User: The target is the head-tail connector protein from Enterobacteriaceae.

Target sequence: MITVSLDEVKNHLRIDHDIFDNDLTLKLQAAEARVLAHCQGTDFNKLNDQEILLIKAAMLNLIGFMDRVRAGEERDDKNYLPPSVHQLLMPFRTPGII

Starting antibody Fv, each chain numbered sequentially: VH: EVQLVESGGGLVQPGGSLRLSCAASGFSINDYTIHWVRQAPGKGLEWVGWIDAEKGKTDYADSVKGRFTISADTSKNTAYLQMNSLRAEDTAVYYCARFTLDDAYWGQGTLVTVSS VL: DIQMTQSPSSLSASVGDRVTITCRASQDISIGLAWYQQKPGKAPKLLIYSARRLHSGVPSRFSGSGSGTDFTLTISSLQPEDFATYYCQQDSTKRLTFGQGTKVEIK

Here is the predicted structure of the unmutated complex.
């Protein structure tokens, strides 16, 4: 399983305090859920270090998007992936579609 | 459909050797790691190791490292567990499994008994 | 390696009871946790993946929660077919580890 830590999130967002830790944790969990849903069927044990970094980068970018976006504007699109996140995740789709 | 079928279990003396097979169907073992998991009678599950046949990489639990070797024959779509220097505590049902994010496929298991 | 500790080792409950099983990781595994059900003589069956996501075909009375080090499997209304042993598994690392199991007995 691939995920990012709260410290990695805070570094990405350049946050050096704990005031928003509960909010960031919720966004982290939401971003993990969305990225991992895109990666259904993936065997994470087969991933090399660069592939792991792509998935982590997708999670961090999605968290950054959620943190910047006004709630009303994005509330109705819970499955939305920004184009930059979608591009990072393209290699990890489920194989074998007939 | 995805299926895993173990074979090769049996009775073996301490210090002996045995090779288990895990025949896969419905997917290529080049595309997914194959795990071995064992369960001693009346006990819990213990991860044994995995193989990535495509990259030729393996890893093992400390309890079996140096004694067990996982290999694969992609032309037969089959993984193997070579068990050497067997001990009484290696007595277990041995499963092979394929784990992904949202799914797990297990074989039926094959019993290995190490006894004098 | 990451140690997984389950509690309790066994429990007895009546049909209709709410049952809670806990799993603690020796280090932060985020949501890298799965729950399995195993009946005697059978291979384990995946119930929950990614800590709280229900596997296809699993009844909705099963739920998972937690992240980090503390995780919970809940059966909201125990049924007779839920007599089994339950295992947590961390899959946060490539070296998988299991909890020691929780045997659930009806009655």
């Amino acid at each position: 399983m691939i995920t990012v830590s709260l410290d990695e999130v805070k570094n990405h967002l350049r946050i050096d305090h704990d005031i928003f830790d509960n909010d960031l944790t919720l966004k982290l969990q939401a971003a993990e859920a969305r990225v991992l849903a895109h990666c259904q069927g993936t065997d994470f044990n087969k991933l090399n270090d660069q592939e792991i970094l792509l998935i982590k980068a997708a999670m961090l970018n999605l968290i950054g998007f959620m943190d910047r976006v006004r709630a009303g504007e994005e509330r109705d699109d819970k499955n939305y992936l920004p184009p930059s996140v979608h591009q990072l995740l393209m290699p990890f789709r489920t194989p074998g579609i007939i | 459909e995805v299926q895993l079928v173990e074979s090769g279990g049996g009775l073996v003396q301490p210090g002996g050797s045995l090779r288990l097979s895990c025949a896969a169907s419905g997917f290529s073992i080049n595309d997914y790691t194959i795990h071995w998991v064992r369960q001693a009678p009346g006990k819990g599950l213990e991860w044994v190791g995995w193989i990535d046949a495509e990259k030729g990489k393996t890893d093992y639990a400390d309890s079996v490292k140096g004694r067990f070797t996982i290999s694969a024959d992609t032309s037969k779509n089959t993984a193997y567990l070579q068990m050497n220097s067997l001990r009484a505590e290696d007595t277990a049902v041995y499963y092979c499994a394929r784990f992904t994010l949202d799914d797990a496929y297990w074989g039926q298991g094959t019993l290995v008994t190490v006894s004098s | 390696d990451i140690q997984m500790t389950q509690s309790p080792s066994s429990l007895s409950a009546s049909v209709g009871d709410r049952v809670t099983i806990t799993c603690r990781a020796s280090q932060d595994i985020s949501i890298g946790l799965a729950w399995y059900q195993q009946k005697p003589g059978k291979a384990p069956k995946l119930l929950i993946y990614s800590a709280r996501r229900l596997h296809s075909g699993v009844p909705s009375r099963f739920s998972g929660s937690g992240s980090g080090t503390d995780f919970t499997l809940t059966i909201s209304s125990l049924q007779p077919e839920d007599f089994a042993t339950y295992y947590c598994q961390q899959d946060s690392t490539k070296r998988l580890t299991f909890g020691q199991g929780t045997k659930v007995e009806i009655k």

Reply: All structures here are modeled, so every effect on binding is a prediction rather than a measurement.

User: The first round is heavy-chain E54D, in CDR-H2, where Glu54 forms a salt bridge with the target's Lys46. How does it fare against the starting design?

Reply: About equally, by prediction. The shorter Asp54 hardly reaches Lys46, and light-chain Arg53 loses contact with the target's Ala33. The bridge seems dispensable, perhaps because heavy-chain Asp52 also pairs with Lys46. The starting design remains the parent sequence.

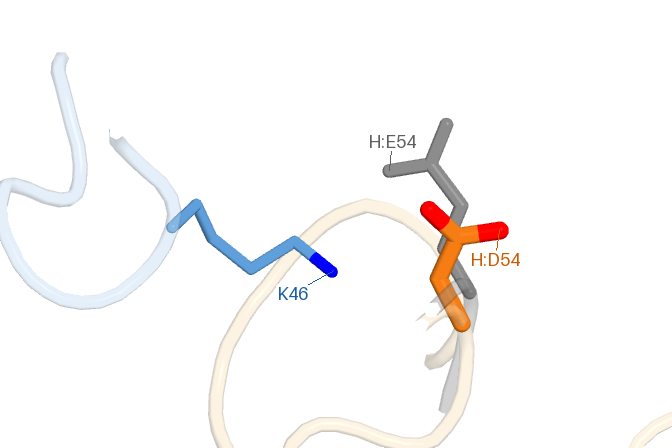
Heavy-chain E54D beside Lys46, with the old side chain gray, the new one orange and target residues blue. These views use one predicted model apiece and draw its polar contacts as dashes; the text follows the consensus of the predictions, so the two can differ.

User: Light-chain Lys94, in CDR-L3, rests against the target's Asn45 and hydrogen-bonds to its Leu47 backbone. After K94P, does the binder bind more or less avidly?

Reply: More avidly, the models suggest, so K94P joins the parent sequence. Pro94 gives up the hydrogen bond and only grazes Asn45, so contacts don't explain the gain. Proline may stiffen the loop in a useful shape.

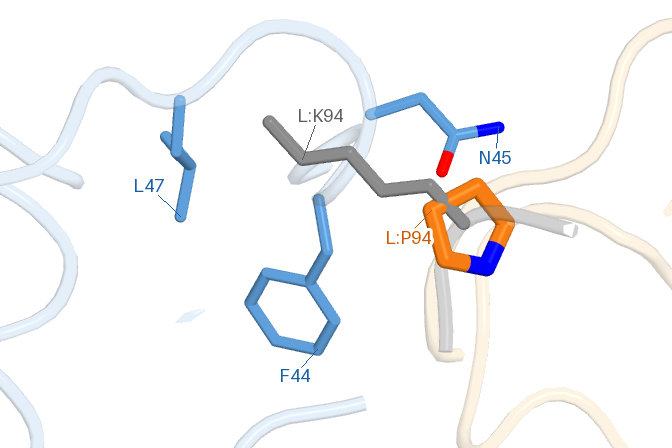
Light-chain K94P with the target's Phe44, Asn45 and Leu47.

User: Heavy-chain Tyr32, in CDR-H1, brushes the target's Gly41, Asp43 and Lys46. How does Y32N look for binding?

Reply: Poor; predicted binding deteriorates, so Tyr32 stays. Asn32 no longer reaches Gly41, and heavy-chain Thr100 stops touching Asp43. The aromatic ring may brace neighboring binder residues.

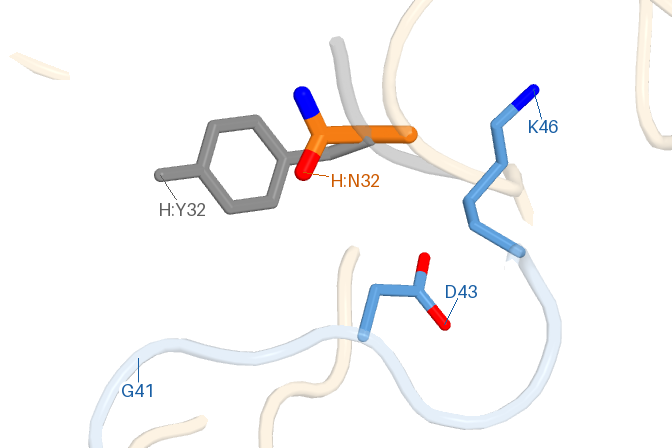
Heavy-chain Y32N with the target's Gly41, Asp43 and Lys46.

User: Heavy-chain Asp102, in CDR-H3, lies against the target's Gln40 and hydrogen-bonds to its Gly41 backbone. With D102L, would the complex be more or less stable?

Reply: Far less stable, by prediction, and the mutation is dropped. No reliable binding arrangement emerges. Leucine's side chain cannot hydrogen-bond, which probably suits this exposed target backbone badly.

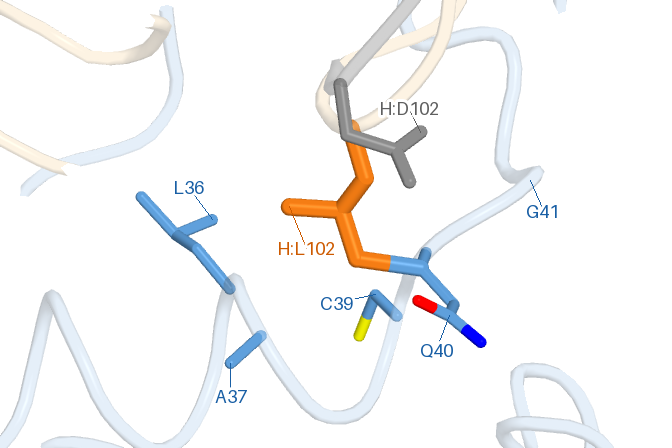
Heavy-chain D102L with the target's Leu36, Ala37, Cys39, Gln40 and Gly41.

User: Next door, heavy-chain Leu101 nestles against the target's Met1, Leu36, Cys39 and Phe44, and pairs backbone to backbone with Thr42. If we swap in L101N, does the binder hold on any differently?

Reply: Yes, it is predicted to hold on better, and L101N enters the parent sequence. Asn101 keeps the Thr42 pairing and Phe44 contact while adding hydrogen bonds to the backbone of Leu36, Cys39, Gly41 and Thr42. The pocket looks greasy, but an amide apparently satisfies backbone groups that leucine cannot. Light-chain Ile31 and Arg53 also gain contact with the target's Ala33 and Ala37, respectively, while light-chain Ser30 leaves its Thr3.

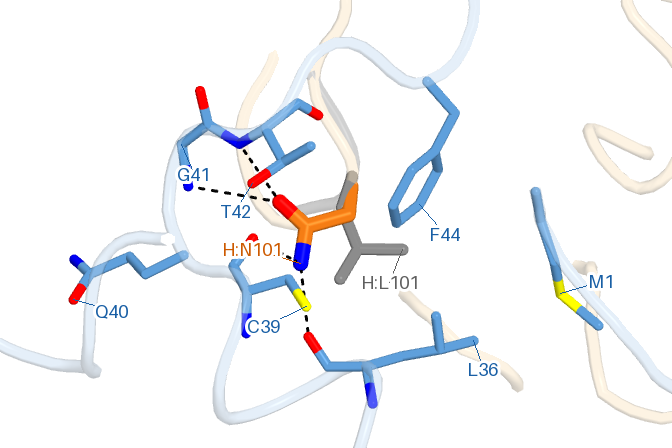
Heavy-chain L101N with the target's Met1, Leu36, Cys39, Gln40, Gly41, Thr42 and Phe44.

User: Heavy-chain Thr33, in CDR-H1, hydrogen-bonds to the target's Asp43 through both side chain and backbone, and leans on Asp43 and Lys46. Does T33V make the binder stickier?

Reply: No, far less sticky in the models, so Thr33 stays. Val33 keeps the backbone bond and packing, even adding Asn45, but the side-chain bond disappears. Since valine is nearly threonine's shape, the missing hydroxyl is the likely cause.

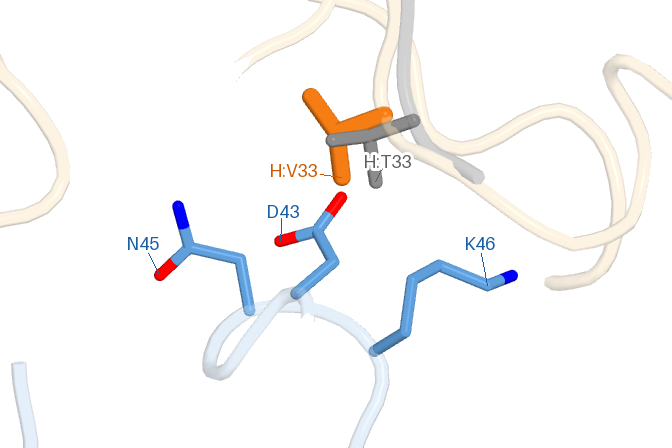
Heavy-chain T33V with the target's Asp43, Asn45 and Lys46.

User: Heavy-chain Thr100, in CDR-H3, sits against the target's Gly41 and Thr42. How does T100R fare against the parent sequence?

Reply: Far worse, by prediction, and it is discarded. The models cannot settle on a bound position. A long, charged arginine plausibly finds no room against this target loop.

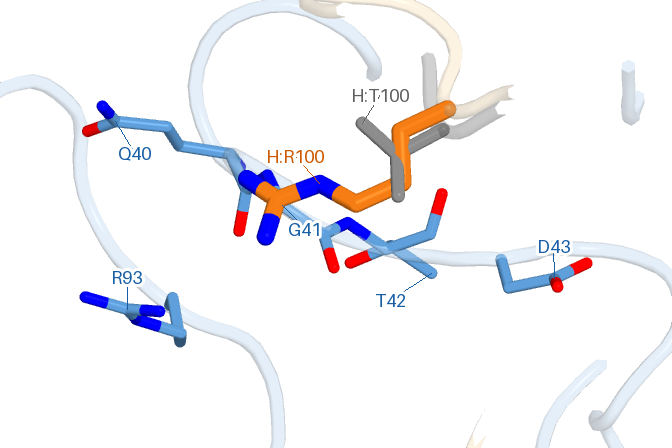
Heavy-chain T100R laid onto the parent sequence's pose, with the target's Gln40, Gly41, Thr42, Asp43 and Arg93.

User: Back to heavy-chain Asp102, which meets the target's Gln40 and Gly41 backbone. After D102N, is binding more or less avid?

Reply: Apparently neither; predicted binding is about unchanged, and Asp102 stays. Asn102 preserves both interactions. Taken with leucine, this suggests that hydrogen bonding matters here more than charge.

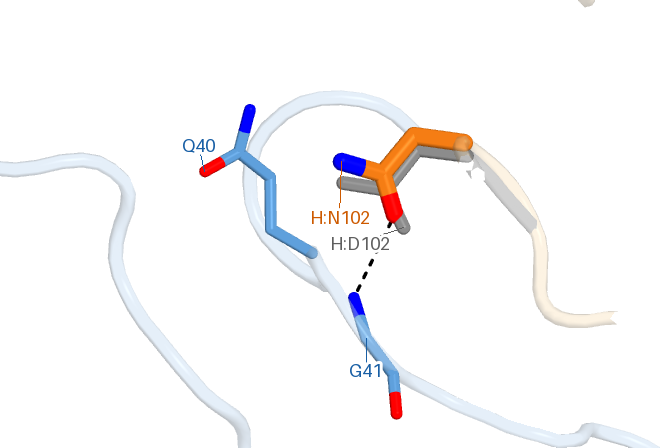
Heavy-chain D102N with the target's Gln40 and Gly41.

User: How does heavy-chain T33S look for binding, at the threonine that hydrogen-bonds to the target's Asp43 and touches Lys46?

Reply: Unremarkable, with predicted binding about level, so Thr33 remains. Ser33 keeps the hydrogen bonds but sheds the packing, while heavy-chain Trp50 gains contact with the target's Asn45. The hydroxyl seems to count for more than the methyl.

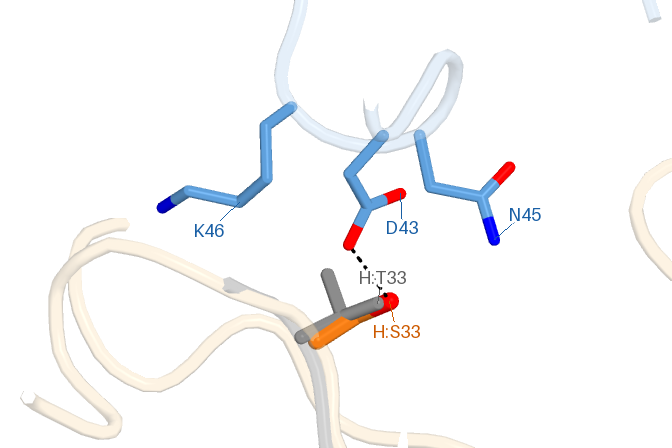
Heavy-chain T33S with the target's Asp43, Asn45 and Lys46.

User: Light-chain Ser92, in CDR-L3, only skims the target's Met1. Would S92Y make the complex more or less stable?

Reply: More stable, as modeled, and S92Y joins the parent sequence. Tyr92 lies against Met1 and Thr3 and forms a backbone-to-backbone hydrogen bond with Met1. The larger side chain probably helps seat the target's N-terminus.

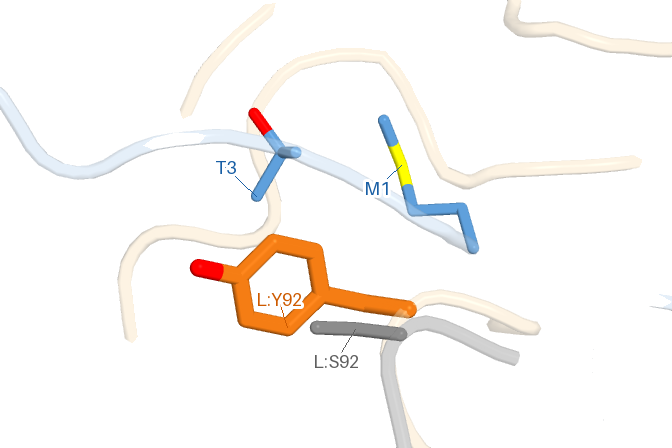
Light-chain S92Y with the target's Met1 and Thr3.

User: If we swap in light-chain Y92G, replacing that ring against the target's Met1 and Thr3, does the binder hold on any differently?

Reply: Yes, its predicted hold weakens, so Tyr92 stays. Gly92 scarcely meets Met1, and the backbone bond goes too, suggesting that side-chain packing supports that bond.

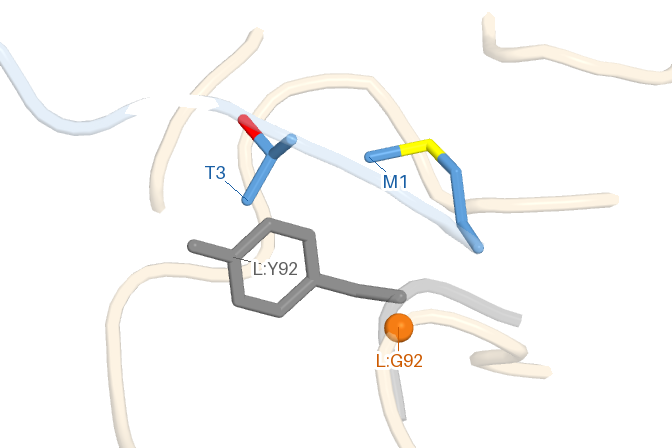
Light-chain Y92G with the target's Met1 and Thr3.

User: Light-chain Ile31, in CDR-L1, presses against the target's Met1, Glu32 and Ala33. Does I31Q make the binder stickier?

Reply: No, it is predicted to be far less sticky, and Ile31 is kept. Gln31 hydrogen-bonds to the backbone of the target's Gln29 but loses the packing. That bond seems a poor trade for a snug nonpolar fit against the helix.

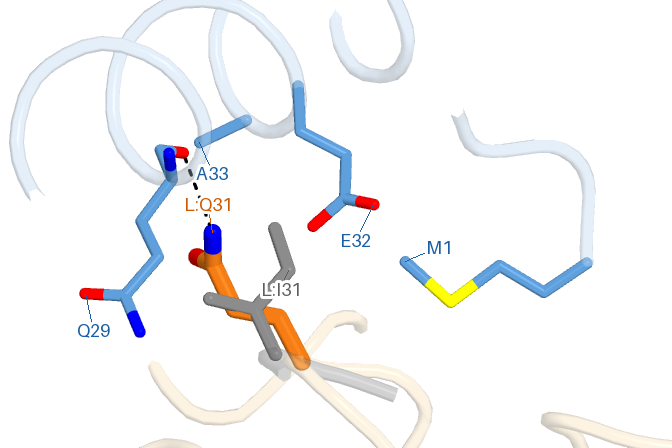
Light-chain I31Q with the target's Met1, Gln29, Glu32 and Ala33.

User: Returning to light-chain Tyr92, which covers the target's Met1 and Thr3, how does Y92M fare against the parent sequence?

Reply: About equally in the predictions, so Tyr92 remains. Met92 loses Thr3 but keeps the packing and backbone bond with Met1. Enough bulk to engage Met1 appears to suffice, aromatic or not.

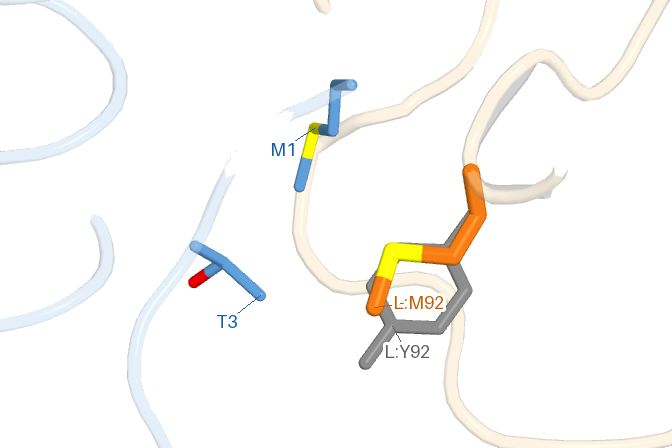
Light-chain Y92M with the target's Met1 and Thr3.

User: Light-chain Pro94 now rests against the target's Asn45. After P94R, does the binder bind more or less avidly?

Reply: Less avidly, the models suggest, and Pro94 stays. Arg94 keeps that contact and adds a hydrogen bond to Asn45, while packing on the target's Asp43 shifts from heavy-chain Thr33 to Tyr32. Both lysine and arginine trail proline despite their hydrogen bonds, so rigidity, or avoiding positive charge, may matter more.

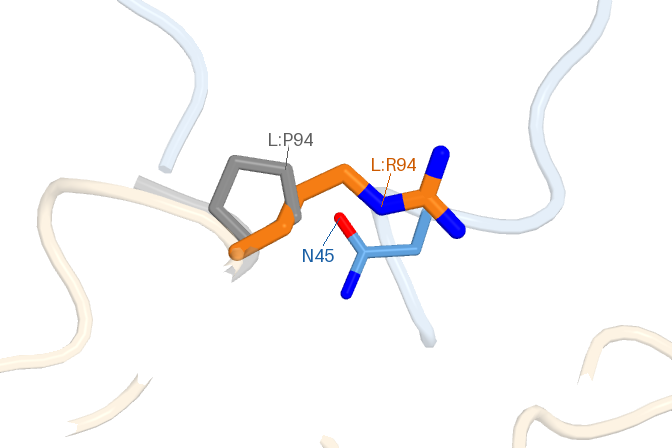
Light-chain P94R with the target's Asn45.

User: With light-chain Tyr92 in place, heavy-chain Thr33 still bonds to the target's Asp43 and touches Lys46. How does T33S look now?

Reply: Unremarkable again, with predicted binding about the same, so Thr33 stays. Ser33 retains the hydrogen bonds and loses the packing, and heavy-chain Trp50 again meets the target's Asn45. This fits the hydroxyl being the important part.

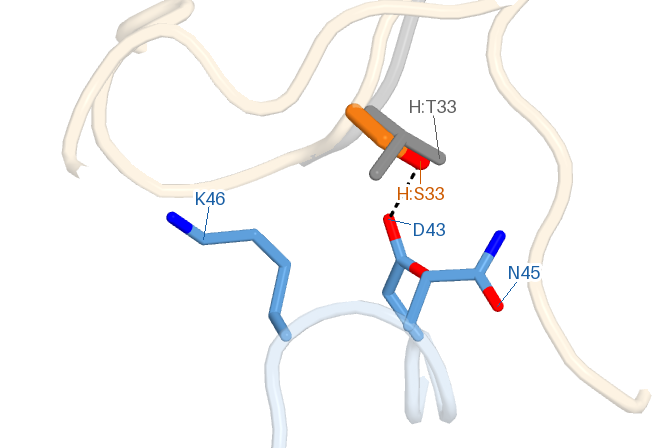
Heavy-chain T33S with the target's Asp43, Asn45 and Lys46.

User: Which design comes out best?

Reply: The one carrying heavy-chain L101N and light-chain K94P+S92Y. It is predicted to bind far better than the start, with moderate confidence in the modeled interface.

Its sequence: VH: EVQLVESGGGLVQPGGSLRLSCAASGFSINDYTIHWVRQAPGKGLEWVGWIDAEKGKTDYADSVKGRFTISADTSKNTAYLQMNSLRAEDTAVYYCARFTNDDAYWGQGTLVTVSS VL: DIQMTQSPSSLSASVGDRVTITCRASQDISIGLAWYQQKPGKAPKLLIYSARRLHSGVPSRFSGSGSGTDFTLTISSLQPEDFATYYCQQDYTPRLTFGQGTKVEIK

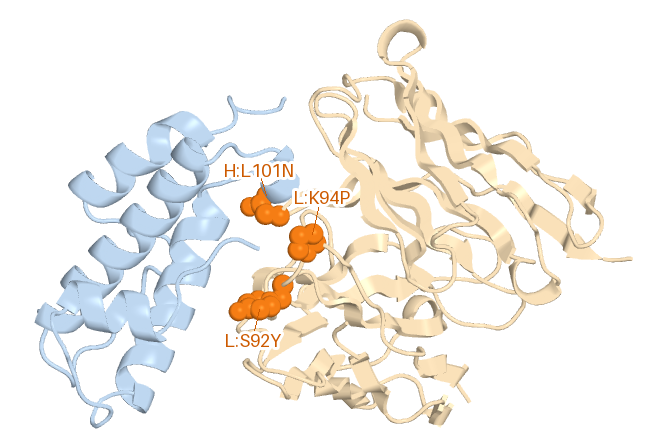
The whole final complex, with the target pale blue, the binder pale orange and side chains that differ from the start as orange spheres.

User: What does this target want from a binder?

Reply: The predictions favor compact polar heavy-chain residues along the target's stretch from Leu36 to Asp43: asparagine at 101 for the backbone pocket, aspartate or asparagine at 102 for Gly41, and threonine or serine at 33 for Asp43. Heavy-chain Thr100 and Tyr32 are worth keeping, while position 54 accepts either acidic residue.

On the light chain they favor packing: Ile31 against the target's Met1, Glu32 and Ala33, a bulky tyrosine or methionine at 92 over Met1, and proline at 94 beside Asn45.

They argue against nonpolar replacements at heavy-chain 33 and 102, arginine at heavy-chain 100, glycine or serine at light-chain 92, and giving up light-chain Ile31 or Pro94 for a long polar side chain, even one that adds a hydrogen bond.